Antibody recognition of archaeal ribonuclease P protein component 1

A histidine, set between a proline and a tyrosine in a short helix, was the most distinctive residue of the site studied here. The target was ribonuclease P protein component 1 from Archaea, part of the enzyme that trims the 5′ ends of precursor tRNAs, and the binder was an antibody Fv.

Target sequence: MNVNKRKIKWLKRSALKHEIIGKRIEVIDSSCPHYVGIKGIVIDETKNTLKIRCEDGHDRIVPKRSCKFRMWINDEVFVEFNGIEINYRPHERITKSRWV

Starting design: VH: EVKLHQSGAELVNPGASVKISCKAPGYTYSNNNMEWVKQRPGHGLEWIGEINTKNGKTNYNEKFKDKATFTADTSSNTAYMQLSSLTSDDSAVYYCAKAGLSYWGQGTTVTVSS VL: DIELTQSPSSMYASLGERVTITCKASQDIDKFLNWFQQKPGKSPKTLIYHANQLGDGVPSRFSGSGSGQDYSLIISSLEFEDMGIYYCLQLLSSVATFGGGTKLELK

Predicted structure:
Amino acid sequence: MNVNKRKIKWLKRSALKHEIIGKRIEVIDSSCPHYVGIKGIVIDETKNTLKIRCEDGHDRIVPKRSCKFRMWINDEVFVEFNGIEINYRPHERITKSRWV
Amino acid sequence: EVKLHQSGAELVNPGASVKISCKAPGYTYSNNNMEWVKQRPGHGLEWIGEINTKNGKTNYNEKFKDKATFTADTSSNTAYMQLSSLTSDDSAVYYCAKAGLSYWGQGTTVTVSS
Amino acid sequence: DIELTQSPSSMYASLGERVTITCKASQDIDKFLNWFQQKPGKSPKTLIYHANQLGDGVPSRFSGSGSGQDYSLIISSLEFEDMGIYYCLQLLSSVATFGGGTKLELK
């Protein structure tokens, strides 16, 4: 693994070990295409779902397991991940990351 | 409030084709797939399929795979559905919708003359 | 395809009455079920999303419940403006499917 691939992998792991409520996110691919293109701010998370407040003012709930996400760390930097990678209860995902 | 605007009613002959347009505001056009729904009196709602307005990828209900063709024109923020080889069974109100069927156009009535 | 069986197909109810409409899925859809209202000559309007989440601007007399394969829409006290057709919709599979609809009429 070259330095750039290792840095990108570390950035994604670090980002996914922290609270994602408040982050800007987009569904970029899904086995359920109805969800593709939903984007906004994460306002709630369960084991299996994310609730996204979209720019149109509507809240939408998307399945983690079937979706691939793009999540912005800041205005210019984002990470991409499959929702299966975060298919845990929020406190379990965050609590584990704090040990690392 | 997001408004999807569809083209007007169509009266067409059997065997002809019709092309229905659906225009979205620019800020919503590229955010989600455009979806299409058929409603016949007494038959409820049927999902026809969807098109990704960014890359043109389509997903059709198998029932409509040989009937409907989706296209999209990003420069005009307009999506299209063409219905081909029209029969009386194709007489219906057709809706476009976005954001997982959360926003709906006003509907386009297609009447196929007998 | 995931089939949705909606019951009843039509019903009469009085103002102030509690109304319950059911939707049964052919397989577990994990609460990815929406409820829509359609008034005559109008486009469908979302009432409930994700089985039990109230849509924006929807009166609190509407509620949804259920999980797995069995879902319900409840109107706690029927008002005149609630007349119309109600549909359930699943969005778990790549092919979206609707229930057959429930026509709600004033008794």

All structures were computed, and every effect came from comparing predicted interfaces, not from measurement. Binder residues are marked heavy or light and numbered sequentially along each chain, not by an antibody convention.

In the starting model, target His34 lay among heavy Glu35, Trp47 and Glu50 and the light chain's third complementarity-determining loop, CDR-L3. Light Phe32, Tyr49, His50 and Gln53 gathered around target Ile61 on a neighbouring strand, while heavy Tyr103 met target Asp56 and His58. Each candidate was made from, and compared with, the best design so far, called the incumbent.

1. Heavy Ser102Ala/light Ser93Thr was predicted to improve binding. Heavy Ser102, in CDR-H3, had grazed target Arg60, whereas the alanine made no lasting contact. Light Thr93 added a methyl group to CDR-L3 and kept the backbone hydrogen bond to target His34, although heavy Glu35 lost its own bond to that residue. These contacts did not explain the gain, and neither edit could be credited alone. Both were carried forward.

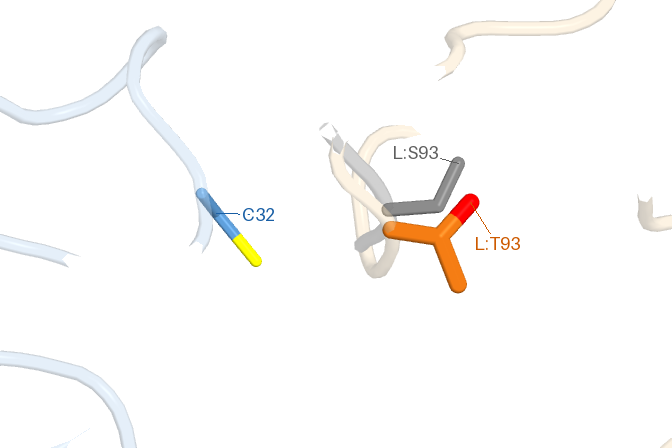
Light Ser93Thr beside target Cys32, with the old side chain in gray, the new one in orange and the target in blue. In every panel, a dashed line is a polar contact in that particular model; the description keeps to bonds found in a majority of the models.

2. Heavy Glu50Lys/light Ser94Leu was expected to reduce affinity sharply, and the incumbent stayed. Heavy Glu50, in CDR-H2, had rested against target Pro33 and His34 and hydrogen-bonded to the histidine, while light Ser94 had skimmed target Ser31 through His34. The candidate could not be placed reliably on the target. A reversed charge beside the histidine, crowding by the leucine, or both may have been responsible.

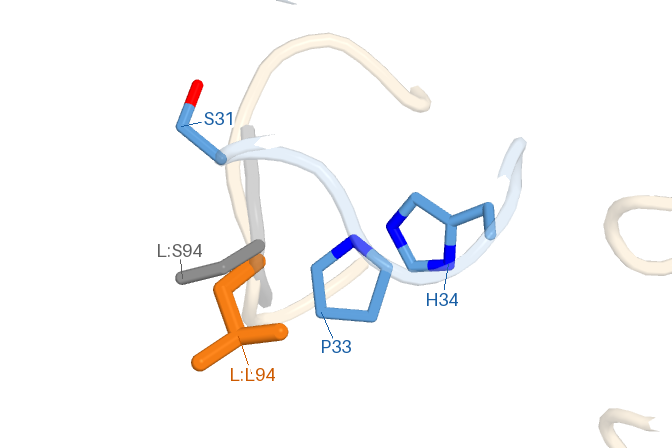
Light Ser94Leu laid onto the earlier design's pose, with target Ser31, Pro33 and His34.

3. The framework edit light Tyr49Phe was predicted to impair binding and was not kept. The tyrosine had leaned on target Ile61. Phenylalanine held that contact and also reached target Asp59, and heavy Glu35 regained its hydrogen bond to target His34. The result suggested a use for the tyrosine hydroxyl, but the contacts did not reveal one.

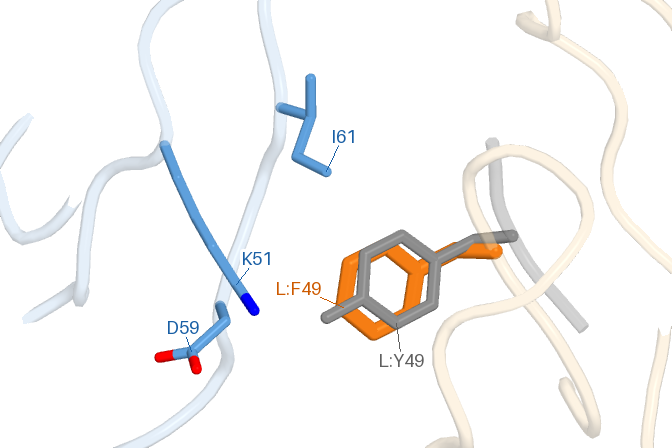
Light Tyr49Phe with target Lys51, Asp59 and Ile61.

4. Heavy Tyr29Arg left predicted affinity about the same, so the incumbent was retained. In CDR-H1, the tyrosine had only brushed target Asp56, and the arginine found no steady partner, despite its potential to pair with a carboxylate. The position was probably too peripheral for the exchange of a ring for a charge to matter.

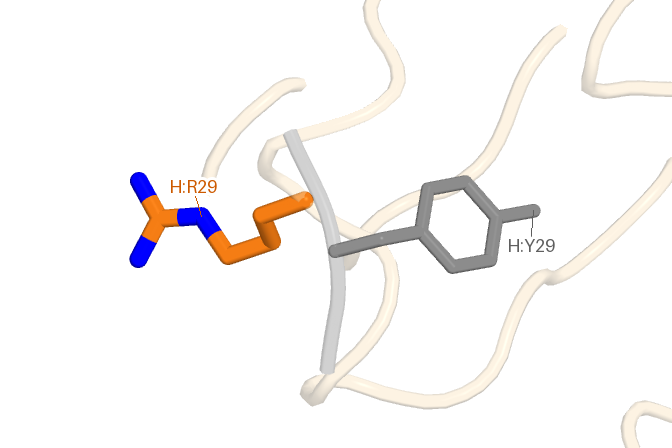
Heavy Tyr29Arg, with the old binder laid onto the new pose and no target residue near enough to draw.

5. With light Phe32Ile, binding was predicted to be severely impaired, and the edit was dropped. The CDR-L1 phenylalanine had lain across target Tyr35, Thr49, Val62 and Pro63, linking the helix to the adjacent strands. With isoleucine, no dependable arrangement of the complex emerged. Hydrophobicity alone seemed insufficient, perhaps because a smaller, branched side chain could not cover the same surface as a flat ring.

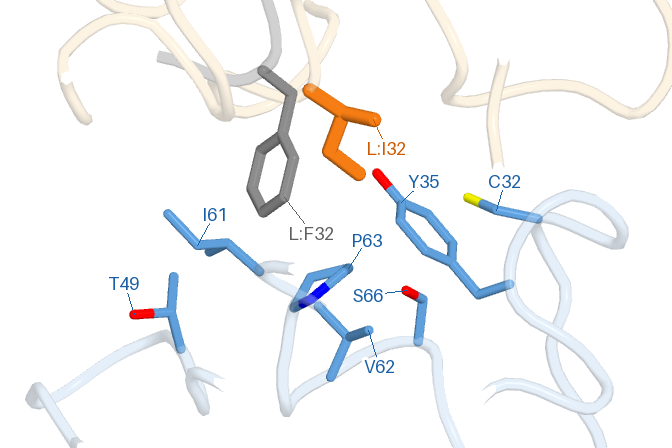
Light Phe32Ile among target residues including Tyr35, Thr49, Ile61, Val62 and Pro63.

6. Heavy Ser30Gly/light Phe32Glu was expected to reduce affinity greatly and was discarded. Heavy Ser30 had made only glancing contact with target Gly37, Ile38 and Lys39, whereas light Phe32 had covered the largely nonpolar patch around target Tyr35 and Pro63. The candidate's pose was uncertain. Burying a carboxylate on that patch would plausibly be costly, though a glycine that loosened CDR-H1 could also have contributed.

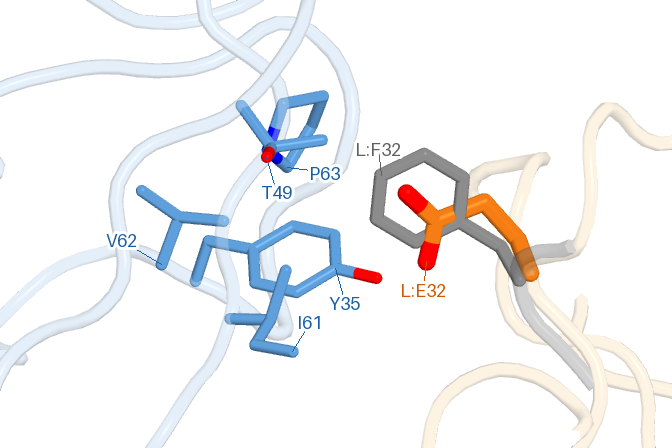
Light Phe32Glu superimposed on the earlier design's pose, with target Tyr35, Thr49, Ile61, Val62 and Pro63.

7. Heavy Leu101Phe was expected to enhance affinity, and this candidate became the incumbent. Neither the leucine nor the phenylalanine at this CDR-H3 position touched the target consistently, so direct contacts offered no explanation. The larger ring may have steadied the loop or its fit against the rest of the antibody.

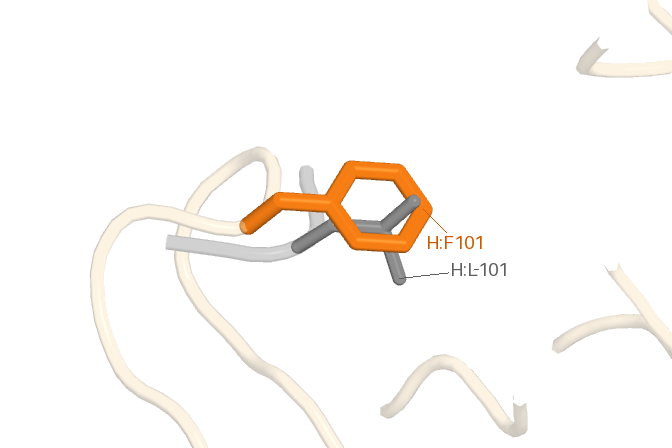
Heavy Leu101Phe, with no target residue close enough to be shown.

8. Light Ser94Ala was predicted to improve binding and was adopted. Both residues hydrogen-bonded to target His34 through the backbone, an interaction that needed no side-chain hydroxyl. Elsewhere, heavy Ser30 lost contact with target Cys54, and heavy Asn31 with target Gly37 and the His34 backbone. The gain was not evident from these changes, although removing a poorly satisfied hydroxyl might have made the position easier to bury.

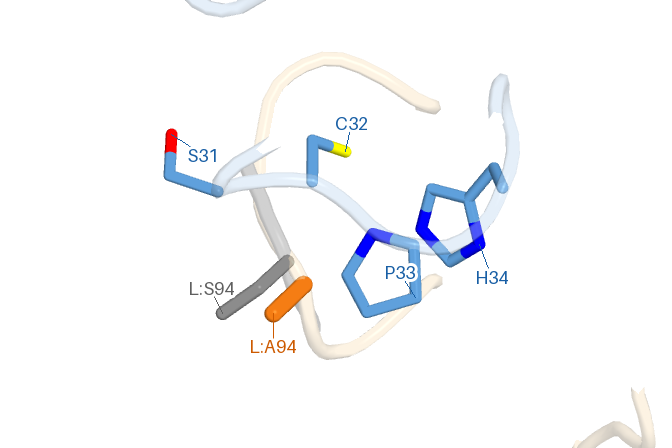
Light Ser94Ala beside target Ser31, Cys32, Pro33 and His34.

9. For light Tyr49Arg, the expected reduction in affinity was large, and the tyrosine stayed. Its contact with target Ile61 gave way to a hydrogen bond from arginine to target His58. Light Gln53 switched its bond from target Lys51 to the Asp59 backbone, while heavy Asn31 bonded to the target His34 backbone and the heavy Ala99 backbone to target Arg60. The added polar contacts apparently could not replace a tyrosine seated against the isoleucine.

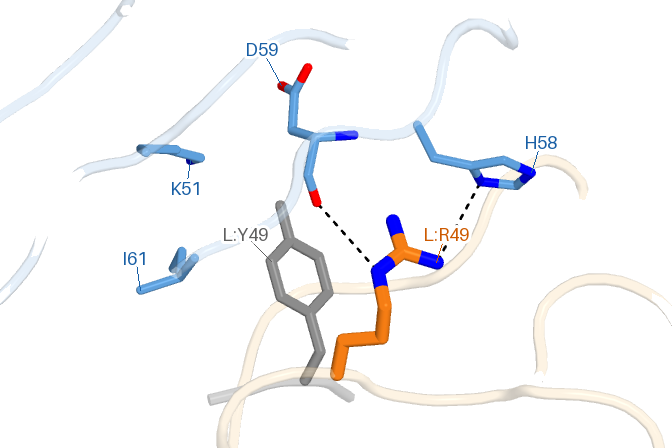
Light Tyr49Arg with target Lys51, His58, Asp59 and Ile61.

10. Light Phe32Asp was predicted to impair binding severely, leaving the incumbent in place. The ring had contacted target Tyr35, Val62 and Pro63, and the aspartate version yielded no trustworthy pose. A short, strongly hydrated side chain is a poor match for such a surface. Together with the isoleucine and glutamate candidates, this pointed to a need for both the breadth and the nonpolar face of the ring.

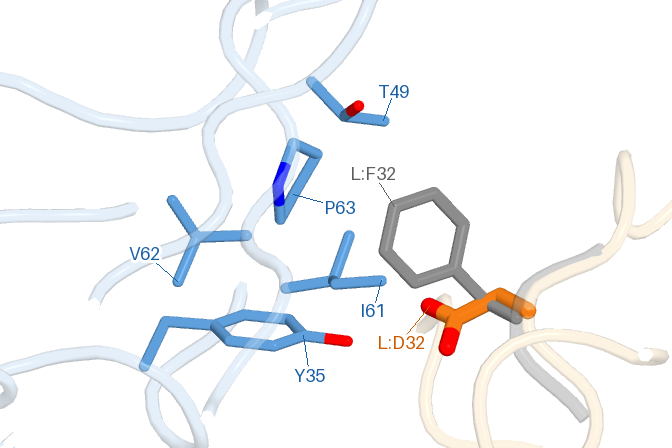
Light Phe32Asp laid onto the earlier design's pose, with target Tyr35, Thr49, Ile61, Val62 and Pro63.

11. Heavy Tyr27Trp/heavy Asn33Asp, both in CDR-H1, was expected to reduce affinity steeply and was set aside. Heavy Tyr27 had rested on target Asp56, and heavy Asn33 had hydrogen-bonded to the backbone of target Pro33. The new complex was too uncertain for contacts to be assigned. Aspartate ordinarily cannot donate a hydrogen bond to a backbone carbonyl, and tryptophan needs more room than tyrosine, so either edit could have done the damage.

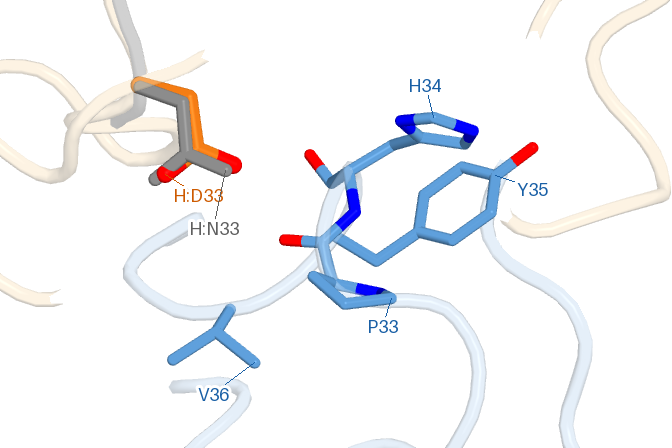
Heavy Asn33Asp superimposed on the earlier design's pose, with target Pro33, His34, Tyr35 and Val36.

12. Heavy Ala99Gly/light Leu92Phe was expected to enhance affinity, and both edits entered the incumbent. Light Leu92 had scarcely reached target Cys32, but the phenylalanine settled against target Arg65, whose flat guanidinium group can interact favorably with a ring. Heavy Ala99 had grazed target His58 and Arg60, and glycine grazed only the latter. Heavy Ser30 now lay against target Cys54 and Arg60 and hydrogen-bonded to the arginine. The gain could have come from the new ring, from room freed by glycine, or from both.

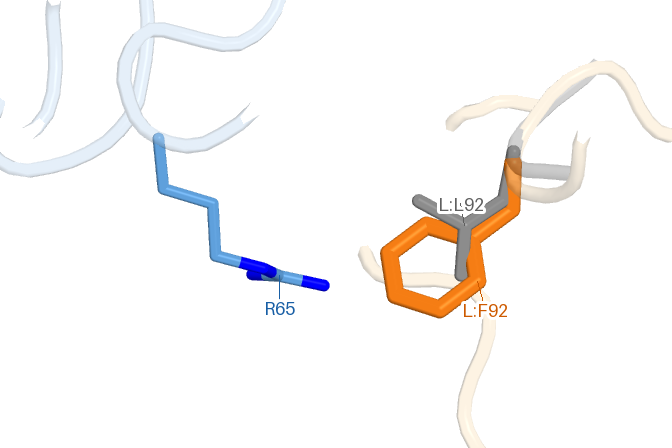
Light Leu92Phe beside target Arg65.

13. Heavy Ala102Gly/light Thr93Ser was predicted to impair binding, and neither edit was kept. Heavy Ala102 had by now come to rest against target His58, which glycine hardly reached. Restoring serine at light position 93 preserved the backbone bond to target His34, but heavy Ser30 lost its hold on target Cys54 and Arg60. Each edit removed a methyl group that may have supported packing or loop shape, and their effects could not be separated.

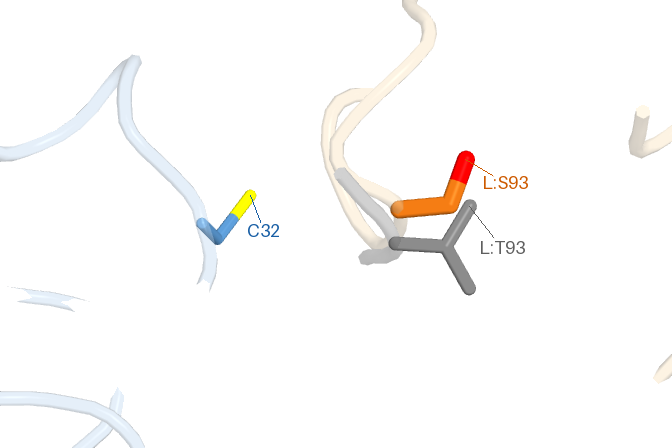
Light Thr93Ser beside target Cys32.

14. Light Ala96Ser was expected to reduce affinity greatly and was rejected. The CDR-L3 alanine had only just touched target His34, whereas serine formed a hydrogen bond to it. Meanwhile, heavy Ser30 parted from target Cys54 and Arg60. An extra polar partner for an already well-surrounded histidine may have shifted the fit at a cost greater than the bond repaid.

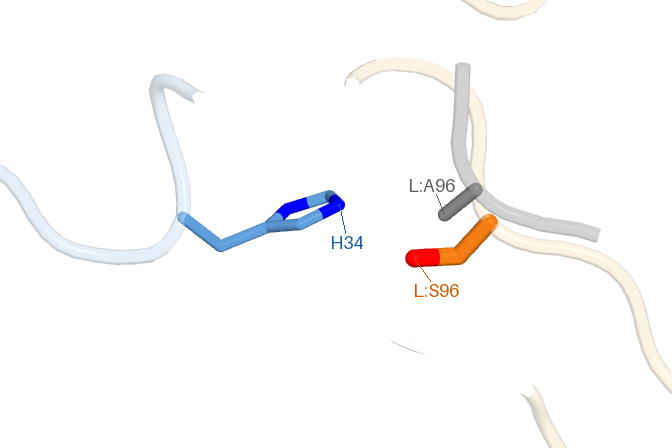
Light Ala96Ser next to target His34.

15. For heavy Asn31Leu/light Tyr49Leu, the prediction was impaired binding, and the incumbent stood. Heavy Asn31 had bonded to the target His34 backbone and contacted Gly37 and Ile38; leucine met target Asp56 instead. Light Tyr49 had covered target Asp59 and Ile61, but its replacement merely brushed Asp59. Heavy Asn32 took up contacts with target His34 and Ile38, and heavy Lys54 formed a salt bridge with target Glu26, while heavy Ser30 lost target Cys54 and Arg60. The result fitted a preference for light Tyr49 without isolating it.

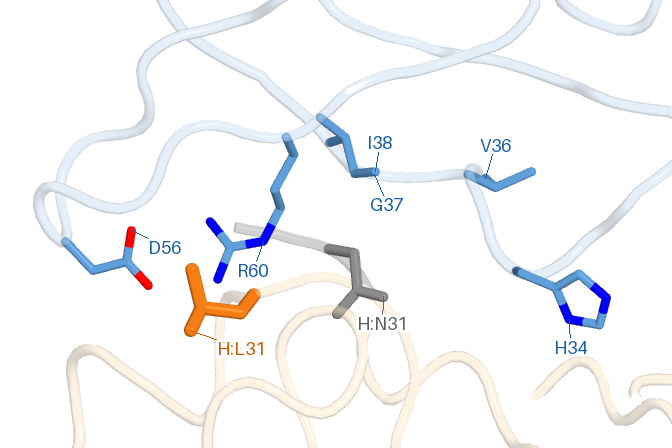
Heavy Asn31Leu with target His34, Val36, Gly37, Ile38, Asp56 and Arg60.

16. Heavy Asn33Ser made no appreciable difference to predicted binding and was not carried forward. Asparagine had hydrogen-bonded to the backbone of target Pro33 and His34, whereas serine simply sat against the histidine. Heavy Glu35 regained its bond to target His34 and heavy Asn32 met target Val36, though heavy Ser30 lost its close fit with target Cys54 and Arg60. Gains and losses seemed to cancel.

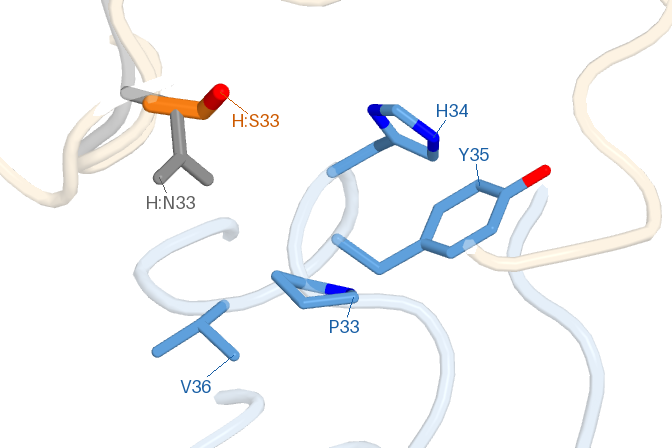
Heavy Asn33Ser with target Pro33, His34, Tyr35 and Val36.

17. Heavy Gly99Glu was predicted to impair binding severely, so glycine remained. Where glycine had made faint contact with target Arg60, glutamate lay alongside it and formed a salt bridge. It also brought its negative charge close to target Asp56, and heavy Ser30 no longer nestled against the arginine. Repulsion, crowding and the cost of burying a charge probably outweighed the ion pair.

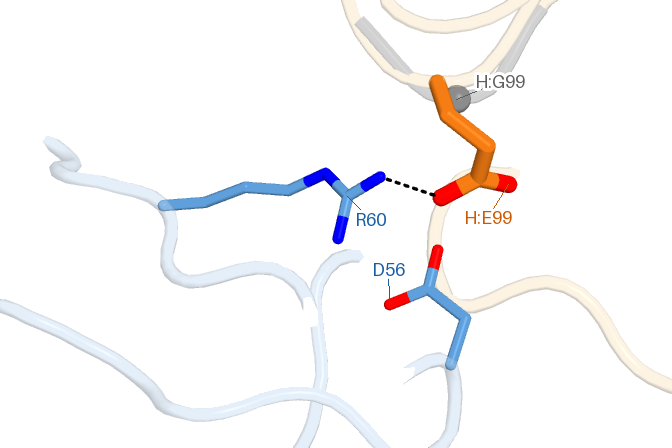
Heavy Gly99Glu with target Asp56 and Arg60.

The best design overall was candidate 12, which carried heavy Ala99Gly/Leu101Phe/Ser102Ala and light Leu92Phe/Ser93Thr/Ser94Ala. Together these edits were expected to enhance affinity greatly over the starting design, and the interface was modelled with confidence.

Final design: VH: EVKLHQSGAELVNPGASVKISCKAPGYTYSNNNMEWVKQRPGHGLEWIGEINTKNGKTNYNEKFKDKATFTADTSSNTAYMQLSSLTSDDSAVYYCAKGGFAYWGQGTTVTVSS VL: DIELTQSPSSMYASLGERVTITCKASQDIDKFLNWFQQKPGKSPKTLIYHANQLGDGVPSRFSGSGSGQDYSLIISSLEFEDMGIYYCLQLFTAVATFGGGTKLELK

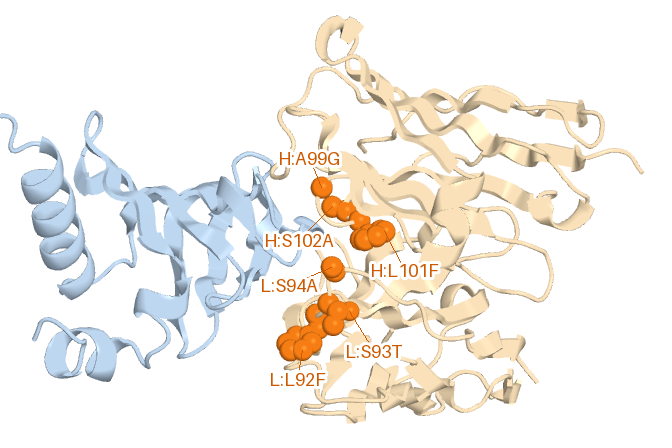
The whole final complex, with the target in pale blue, the binder in pale orange and side chains that differ from the start as orange spheres.

The predictions favored a binder that enclosed target His34 with heavy Trp47 and Glu50, light Leu91 and the backbone of light positions 93 and 94. Beside the histidine, alanine was preferred to serine at light positions 94 and 96. Heavy position 33 accepted either asparagine or serine, both neutral and polar.

On the adjoining surface, the predictions favored aromatic side chains: light Phe32 over target Tyr35, Val62 and Pro63, and light Tyr49, hydroxyl included, against target Ile61. Heavy Tyr103 held target Asp56 and His58 but was never varied, and heavy Phe101 helped without steady contact. Light Phe92 against target Arg65, light Thr93, heavy Gly99 near target Arg60 and heavy Ala102 against target His58 were favored too, though their gains came only in paired edits.

The changes to avoid, by these predictions, were loss of the ring at light position 32 or 49, a hydroxyl at light position 96, and glutamate at heavy position 99 near target Asp56. Lysine at heavy position 50 and aspartate at heavy position 33 were also suspect, though neither was tried alone. At this site, an added hydrogen bond or salt bridge did not ensure better predicted binding when the surrounding fit was disturbed.